# Reading a nanobody interface with TsaE

The target is tRNA threonylcarbamoyladenosine biosynthesis protein TsaE.

Target sequence: MLTATEDVLDDLPAFDARARAFARTLRRGDVVALAGPLGAGKTTFVRAVVAALHGSDATVSSPTFVFRQRYDPPPGADAPPVEHVDLYRIEDPAAELPDLALDEAFAPDRIALVEWPERAPGWLPPDRIEVTIAGAGDDPRTVRISAPPRRRP

Starting nanobody, numbered sequentially: EVQVVESGGGLVQPGGSLRLSCAASGFPSGSYVETMGWYRQAPGNQHERVAIIFIEDRTIYPDSVKGRFTISRDNAKNTGYLQMNSLKSEDTAVYYCAALISSDTSWSYWGQGTQVTVSS

A model of the two together, with the target as the first chain:
Amino acid sequence: MLTATEDVLDDLPAFDARARAFARTLRRGDVVALAGPLGAGKTTFVRAVVAALHGSDATVSSPTFVFRQRYDPPPGADAPPVEHVDLYRIEDPAAELPDLALDEAFAPDRIALVEWPERAPGWLPPDRIEVTIAGAGDDPRTVRISAPPRRRP
Amino acid sequence: EVQVVESGGGLVQPGGSLRLSCAASGFPSGSYVETMGWYRQAPGNQHERVAIIFIEDRTIYPDSVKGRFTISRDNAKNTGYLQMNSLKSEDTAVYYCAALISSDTSWSYWGQGTQVTVSS
């Protein structure tokens, strides 16, 4: 069953609320492909998701230069670790992606949020959740979320 | 049209084995299967990821099947396999194959499923 939503979000509080609502639908093992142009709000979206899953104490920044960052839940919490992956700087996937150990990031005990997933064609699971963020600057953001199973229309 | 077709399901006793096949076809000339996965769904449940084989033949499995199930593929035939050993009643489900094709990895293609029943 293919399910997709599209929401137009007028400001940062609305955007944050949408990301937090999305986080409540996630399960251990989920892989989220976050697409959108530079400056669309992908890392802001990740921050909101991690905050919703782990609480407001989580510190999130883009791992653009190190490619992966793991965020652990507070000790004793019944919440999954989150893998934050940013593929923006990948130029040659065949040469570079093997060193990132994405199979470990996609382990069933955690959630993976992957920015710039188009830089890793064929390296993400077929059942990934796709989130596309459109908009820039002061404009509203459009967030589209599609969950598996999917096929090209 | 791209098609993904599963086969090999059936009825088997606990402790038994089955081998599922997943054949992909109908994609553009020069394209190939990049990533293939097996999923299962029991009635009333969401689908569960059972095995993924990625480019470079890296694999992942959930703890529920690790050590018992093995995913593999034959790229010359665009066919993937799931070897299922030491089957348990809780493995009963419809098993689905999903594939990413090199020509358009933005989309995944799913088969219609094959029933596996583990019962005395």

Every structure and binding effect here is computed rather than measured, so read each as a prediction.

## The CDR3 and CDR2 loops

Trial 1 makes L100V+T105P in the binder's CDR3 loop, starting from a design with no reliable modeled pose. Should we worry that this wrecks binding?

Prediction: No, it should enhance it, and this becomes the running best. Val100 rests against target Pro126, and Pro105's backbone hydrogen-bonds to target Arg128. Proline may steady the loop, though either change could be responsible.

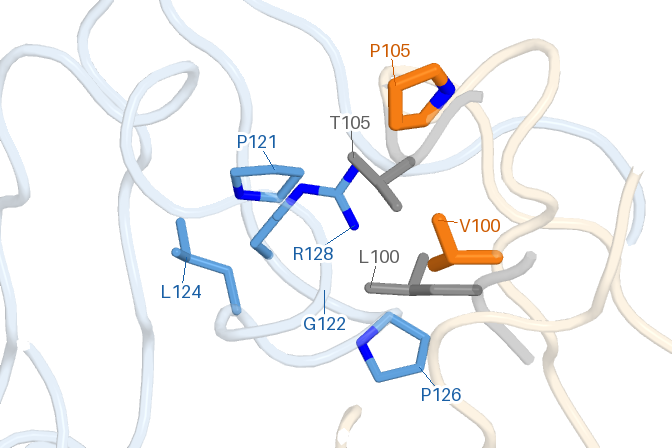
L100V+T105P near target Pro126 and Arg128, with old side chains gray, new ones orange and target residues blue. Dashes in these pictures mark polar contacts in a single prediction; only those that persist from model to model count as bonds in the text.

Trial 2 is F54T+Y109D. In CDR2, Phe54 lies against target Trp123, Leu124 and Pro125, while CDR3's Tyr109 has no consistent partner. Keep it or drop it?

Prediction: Drop it; modeled binding suffers badly, and no dependable pose remains. Threonine probably cannot cover that hydrophobic patch, although Asp109 may also hurt.

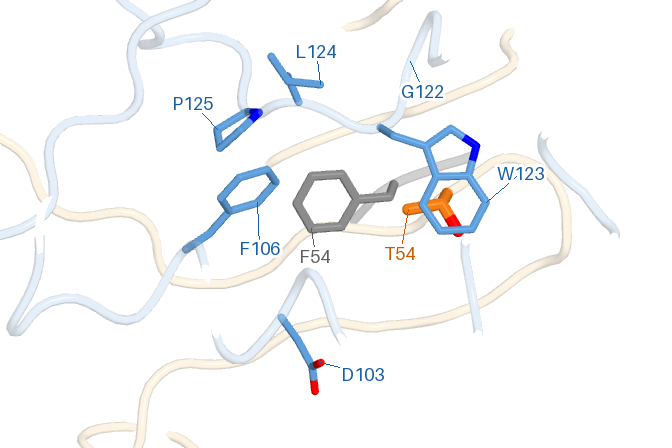
F54T beside target Trp123, Leu124 and Pro125.

Trial 3, W107Y, replaces a CDR3 tryptophan that touches target Pro149. Does the binder become less sticky?

Prediction: No, it should become stickier, making this the running best. Tyr107 meets target Leu2 instead, and binder Gln41 reaches target Arg151. The smaller ring may let the nanobody settle more comfortably.

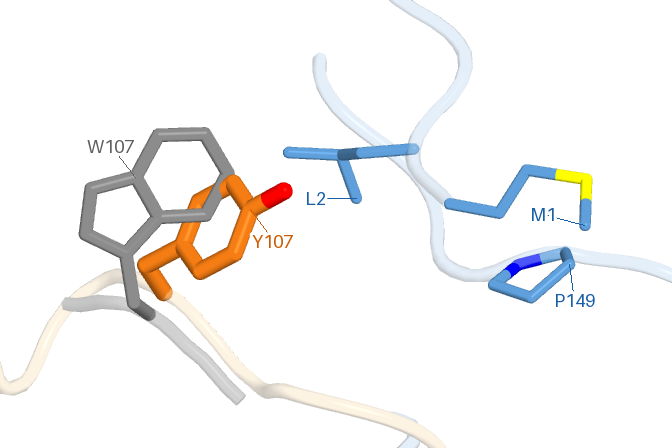
W107Y with target Met1, Leu2 and Pro149.

## Around target Gly122 to Arg128

Trial 4 is T35V+R58M+V100D. CDR1's Thr35 hydrogen-bonds to target Gly122's backbone and, like Val100, touches target Pro126. CDR2's Arg58 contacts target Trp123 and forms a salt bridge with target Asp103. Is binding in danger?

Prediction: No, it is expected to improve, and all three changes join the running best. Val35 sits against target Gly122 and Pro126, Met58 keeps target Trp123, and Asp100 forms a salt bridge with target Arg128. Binder Glu56 gains contact with target Trp123, while binder Glu34 and Pro105 lose their hydrogen bonds. The new charge pair may offset the losses, but no change is isolated here.

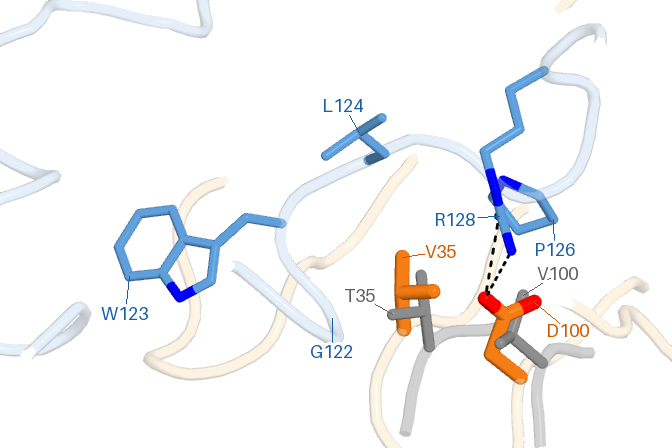
T35V+V100D near target Gly122, Pro126 and Arg128.

Trial 5 is V35A+I55F+D100E. Val35 touches target Gly122 and Pro126, and Asp100 pairs with target Arg128. CDR2's Ile55 contacts target Trp123 and bonds backbone to backbone with target Gly122. Would you keep this variant?

Prediction: Drop it; computed binding falls sharply, with no trustworthy pose. Lost packing, crowding or a misplaced charge could each contribute.

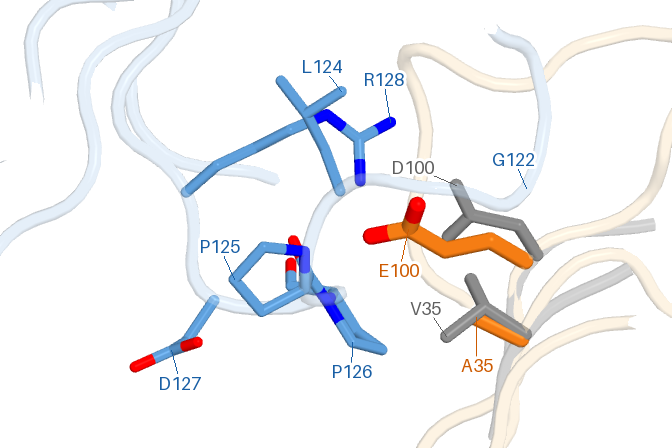
V35A+D100E laid onto the earlier design's pose, near target Gly122, Pro126 and Arg128.

Trial 6 brings F54W+I60W to CDR2. Phe54 nestles among target Phe106, Trp123, Leu124 and Pro125, and Ile60 touches target Asp103. Does the grip loosen?

Prediction: Yes, it should loosen greatly. Trp60 still meets target Asp103, but Trp54 retains only target Trp123, hydrogen-bonding to its backbone. Despite new framework contacts, binder Ile52 leaves target Pro125 and Pro126, and Ile55 loses its backbone bond. The added bulk probably displaces CDR2.

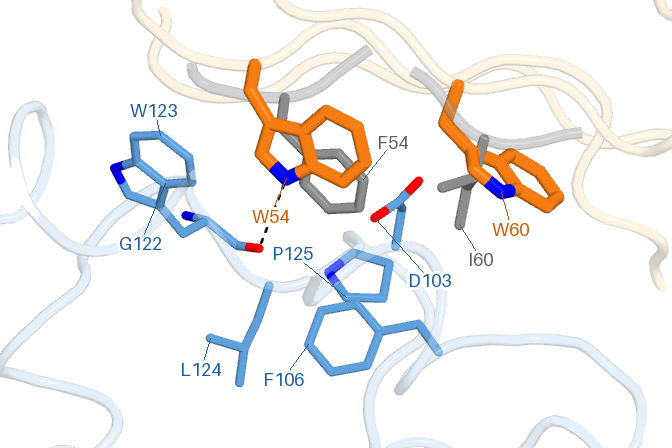
F54W+I60W beside target Asp103, Phe106 and Trp123.

Trial 7, S108G, removes a CDR3 side chain that touches target Pro126 and hydrogen-bonds to its backbone. Should that worry us?

Prediction: Yes, binding is predicted to worsen greatly, and the pose becomes uncertain. Glycine likely sacrifices an anchor while making the loop floppier.

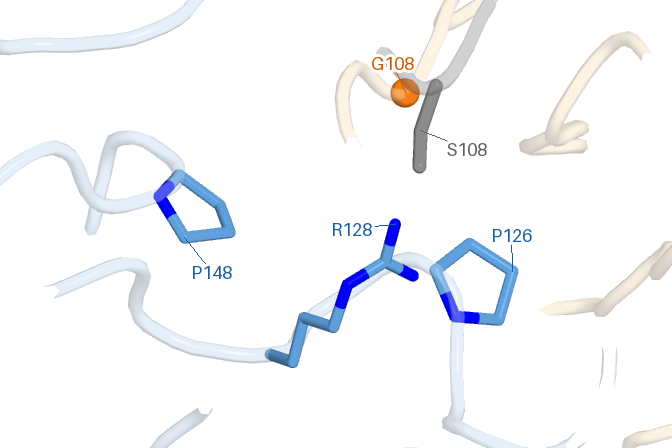
S108G near target Pro126, Arg128 and Pro148.

Trial 8 is E34N+D100P+S108M. CDR1's Glu34 touches target Pro121, while Asp100 and Ser108 hold target Arg128 and Pro126 respectively. Keep or drop?

Prediction: Drop it; expected binding is far weaker, and the binder cannot be placed reliably. Proline cannot form the salt bridge, nor methionine donate serine's hydrogen bond, so several losses may add up.

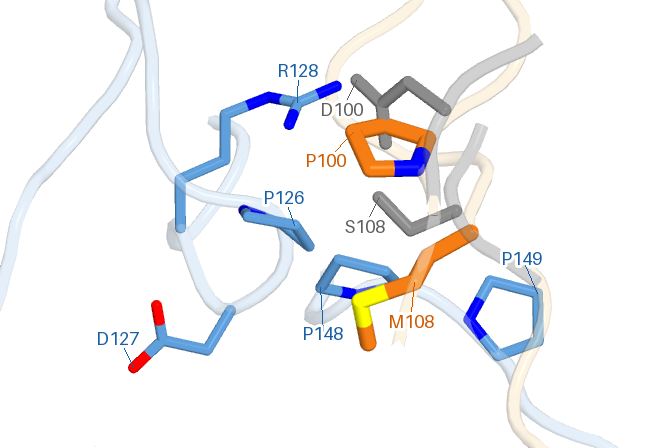
D100P+S108M laid onto the earlier design's pose, near target Pro126 and Arg128.

## CDR2 and target Trp123

Trial 9, F54Y, adds a hydroxyl to the ring contacting target Phe106, Trp123, Leu124 and Pro125. Is the binder less sticky?

Prediction: Yes, it is modeled as less sticky. Tyr54 loses target Phe106 but keeps the rest, and binder Arg49 and Pro105 gain contacts. The polar hydroxyl may fit poorly in this greasy spot.

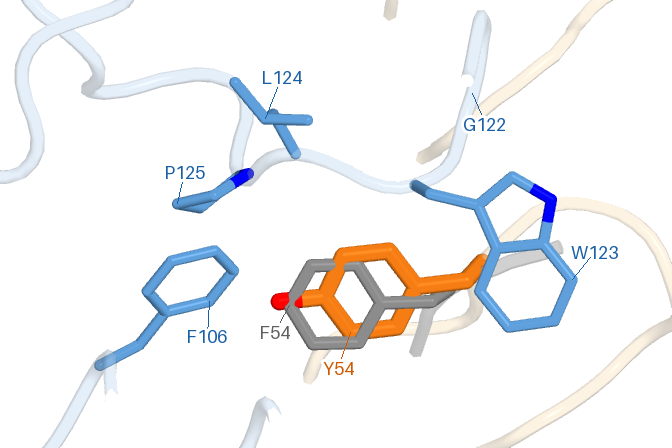
F54Y among target Phe106, Trp123, Leu124 and Pro125.

Trial 10 is E56R+S108G. CDR2's Glu56 lies against target Ala94 and Trp123, and Ser108 bonds to target Pro126. Might this damage binding?

Prediction: Yes, severe weakening is expected. Arg56 keeps only target Ala94, and Gly108 just grazes target Pro149. Since S108G is costly alone, this says little about the charge reversal.

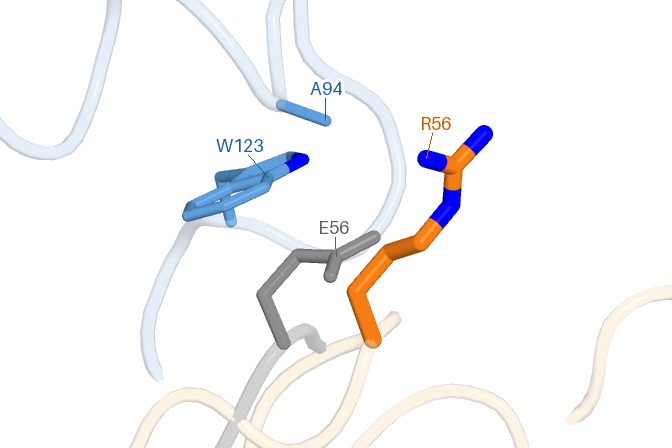
E56R beside target Ala94 and Trp123.

Trial 11 makes F54W alone, again replacing the ring against target Phe106, Trp123, Leu124 and Pro125. Is it worth keeping?

Prediction: No, drop it; modeled binding suffers heavily. Trp54 hydrogen-bonds to the backbones of target Gly122 and Trp123 but leaves target Leu124 and Pro125. Binder Ile52 again loses its proline contacts, suggesting that snug packing matters more here than extra hydrogen bonds.

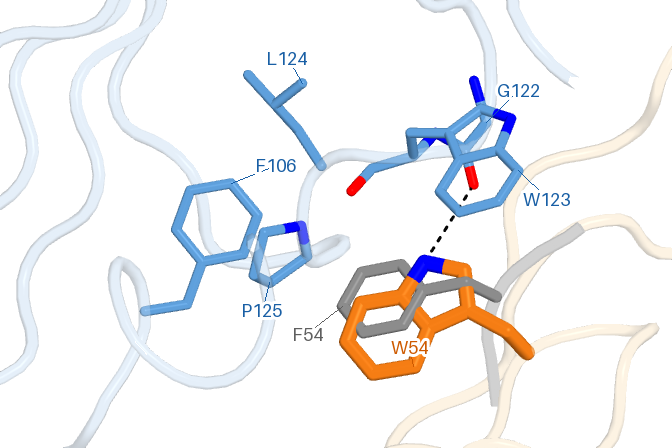
F54W with target Phe106, Gly122, Trp123 and Pro125.

## CDR3 and target Pro126 and Arg128

Trial 12, D100E, lengthens the acid paired with target Arg128. Does the binder lose stickiness?

Prediction: Yes, it should be far less sticky. Glu100 keeps the salt bridge, while binder Val35 loses target Gly122. The extra length may shift neighboring loops, but the contacts hardly explain so large a drop.

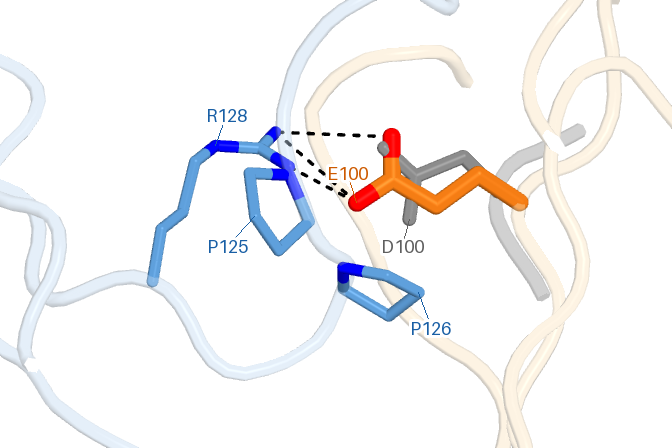
D100E near target Pro125, Pro126 and Arg128.

Trial 13 is D100Y+S106E+S108W, all in CDR3. Asp100 pairs with target Arg128, Ser106 brushes target Arg128 and Glu130, and Ser108 holds target Pro126. Is there cause for concern?

Prediction: Yes, predicted binding is much worse, with no convincing pose. Large aromatics replacing small polar anchors could crowd the interface, though individual effects are unresolved.

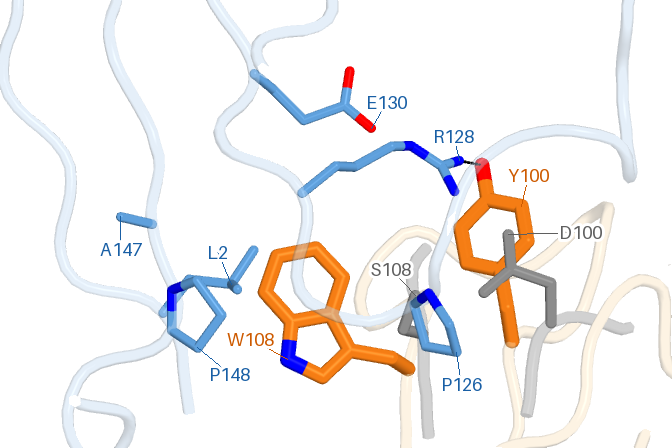
D100Y+S108W around target Pro126, Arg128 and Glu130.

Trial 14, S108R, puts a long, positive side chain in place of the serine bonded to target Pro126. Keep it or drop it?

Prediction: Either way; computed binding hardly shifts, so the running best retains serine. Arg108 touches target Leu2, Pro126 and Arg128, hydrogen-bonding to the backbones of the latter two, and binder Gln46 and His47 reach target Arg150. Repulsion from target Arg128 may cancel these gains.

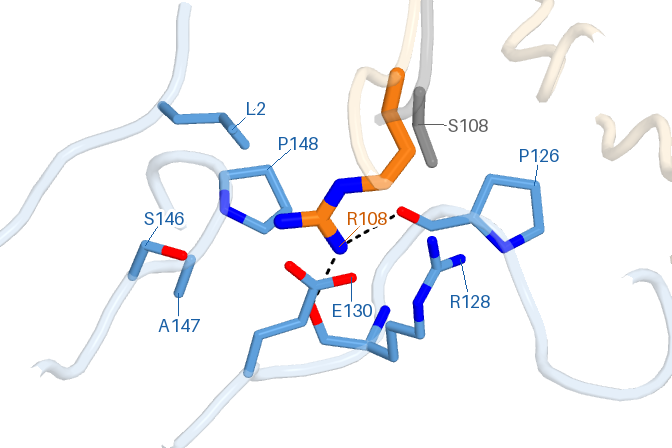
S108R beside target Leu2, Pro126 and Arg128.

Trial 15 is S106Y+S108V. Ser106 skims target Arg128 and Glu130, while Ser108 bonds to target Pro126. Does the hold weaken?

Prediction: Yes, it is expected to weaken greatly, despite new hydrogen bonds elsewhere. Tyr106 only brushes target Glu118 and Glu130. Val108 touches target Pro126 without hydrogen-bonding, a plausible cause, though Tyr106 may share the blame.

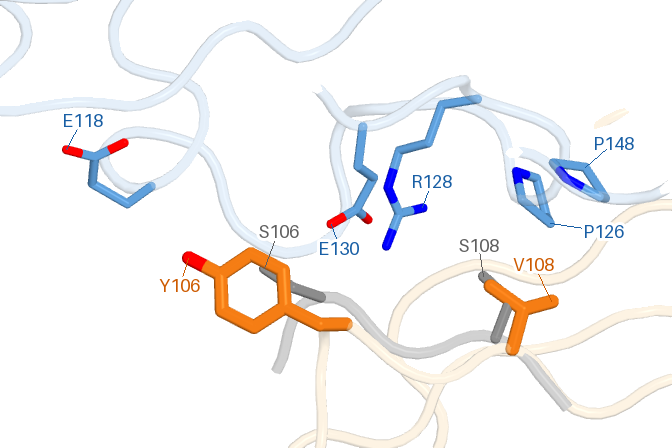
S106Y+S108V near target Glu118, Pro126 and Glu130.

Trial 16, I60R+S108E, puts charges where Ile60 meets target Asp103 and Ser108 bonds to target Pro126. Should we fear for binding?

Prediction: Yes, it should worsen sharply, and no clear pose emerges. Charged glutamate cannot donate a hydrogen bond to a backbone carbonyl, which may matter, but Arg60's share is unknown.

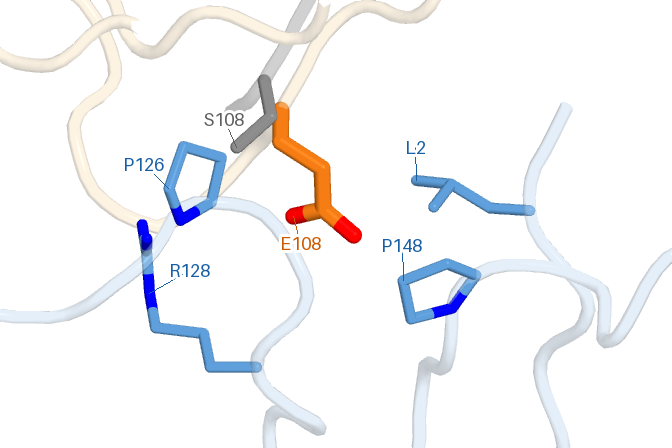
S108E with target Leu2, Pro126 and Arg128.

## What TsaE wants from a binder

The best-ranked variant comes from trial 4. It carries T35V+R58M+L100D+T105P+W107Y and is predicted to bind far better than the start, with moderate confidence in its interface.

Final sequence: EVQVVESGGGLVQPGGSLRLSCAASGFPSGSYVEVMGWYRQAPGNQHERVAIIFIEDMTIYPDSVKGRFTISRDNAKNTGYLQMNSLKSEDTAVYYCAADISSDPSYSYWGQGTQVTVSS

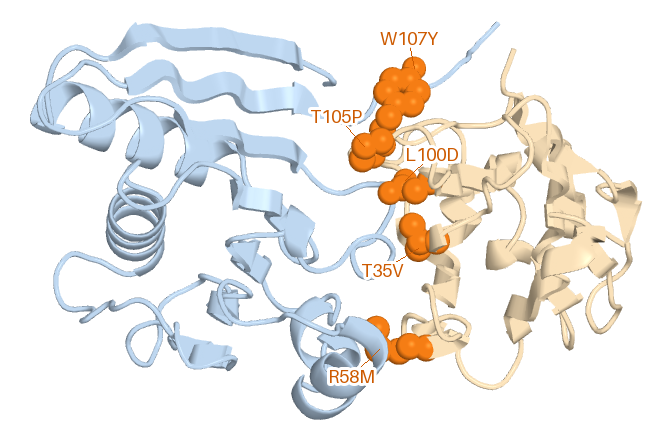
The final complex, with target pale blue, binder pale orange and side chains that differ from the start as orange spheres.

The predictions favor close hydrophobic packing along target Gly122 to Pro126, supplied by binder Val35, Ile52, Phe54, Ile55 and Met58. Position 54 has the clearest evidence, with phenylalanine preferred over tyrosine and especially tryptophan. Nearby, framework Tyr39 hydrogen-bonds to target Asp127 and framework Arg49 forms a salt bridge with it, though neither position is varied.

In CDR3, they favor a short acid at 100 facing target Arg128, tyrosine over tryptophan at 107, and a side chain at 108 that can donate a hydrogen bond to target Pro126's backbone, as serine and arginine appear to do.

They argue against extra bulk at binder position 54, a longer acid at 100 and glycine at 108. Added contacts do not by themselves improve predicted binding, so check what each change displaces.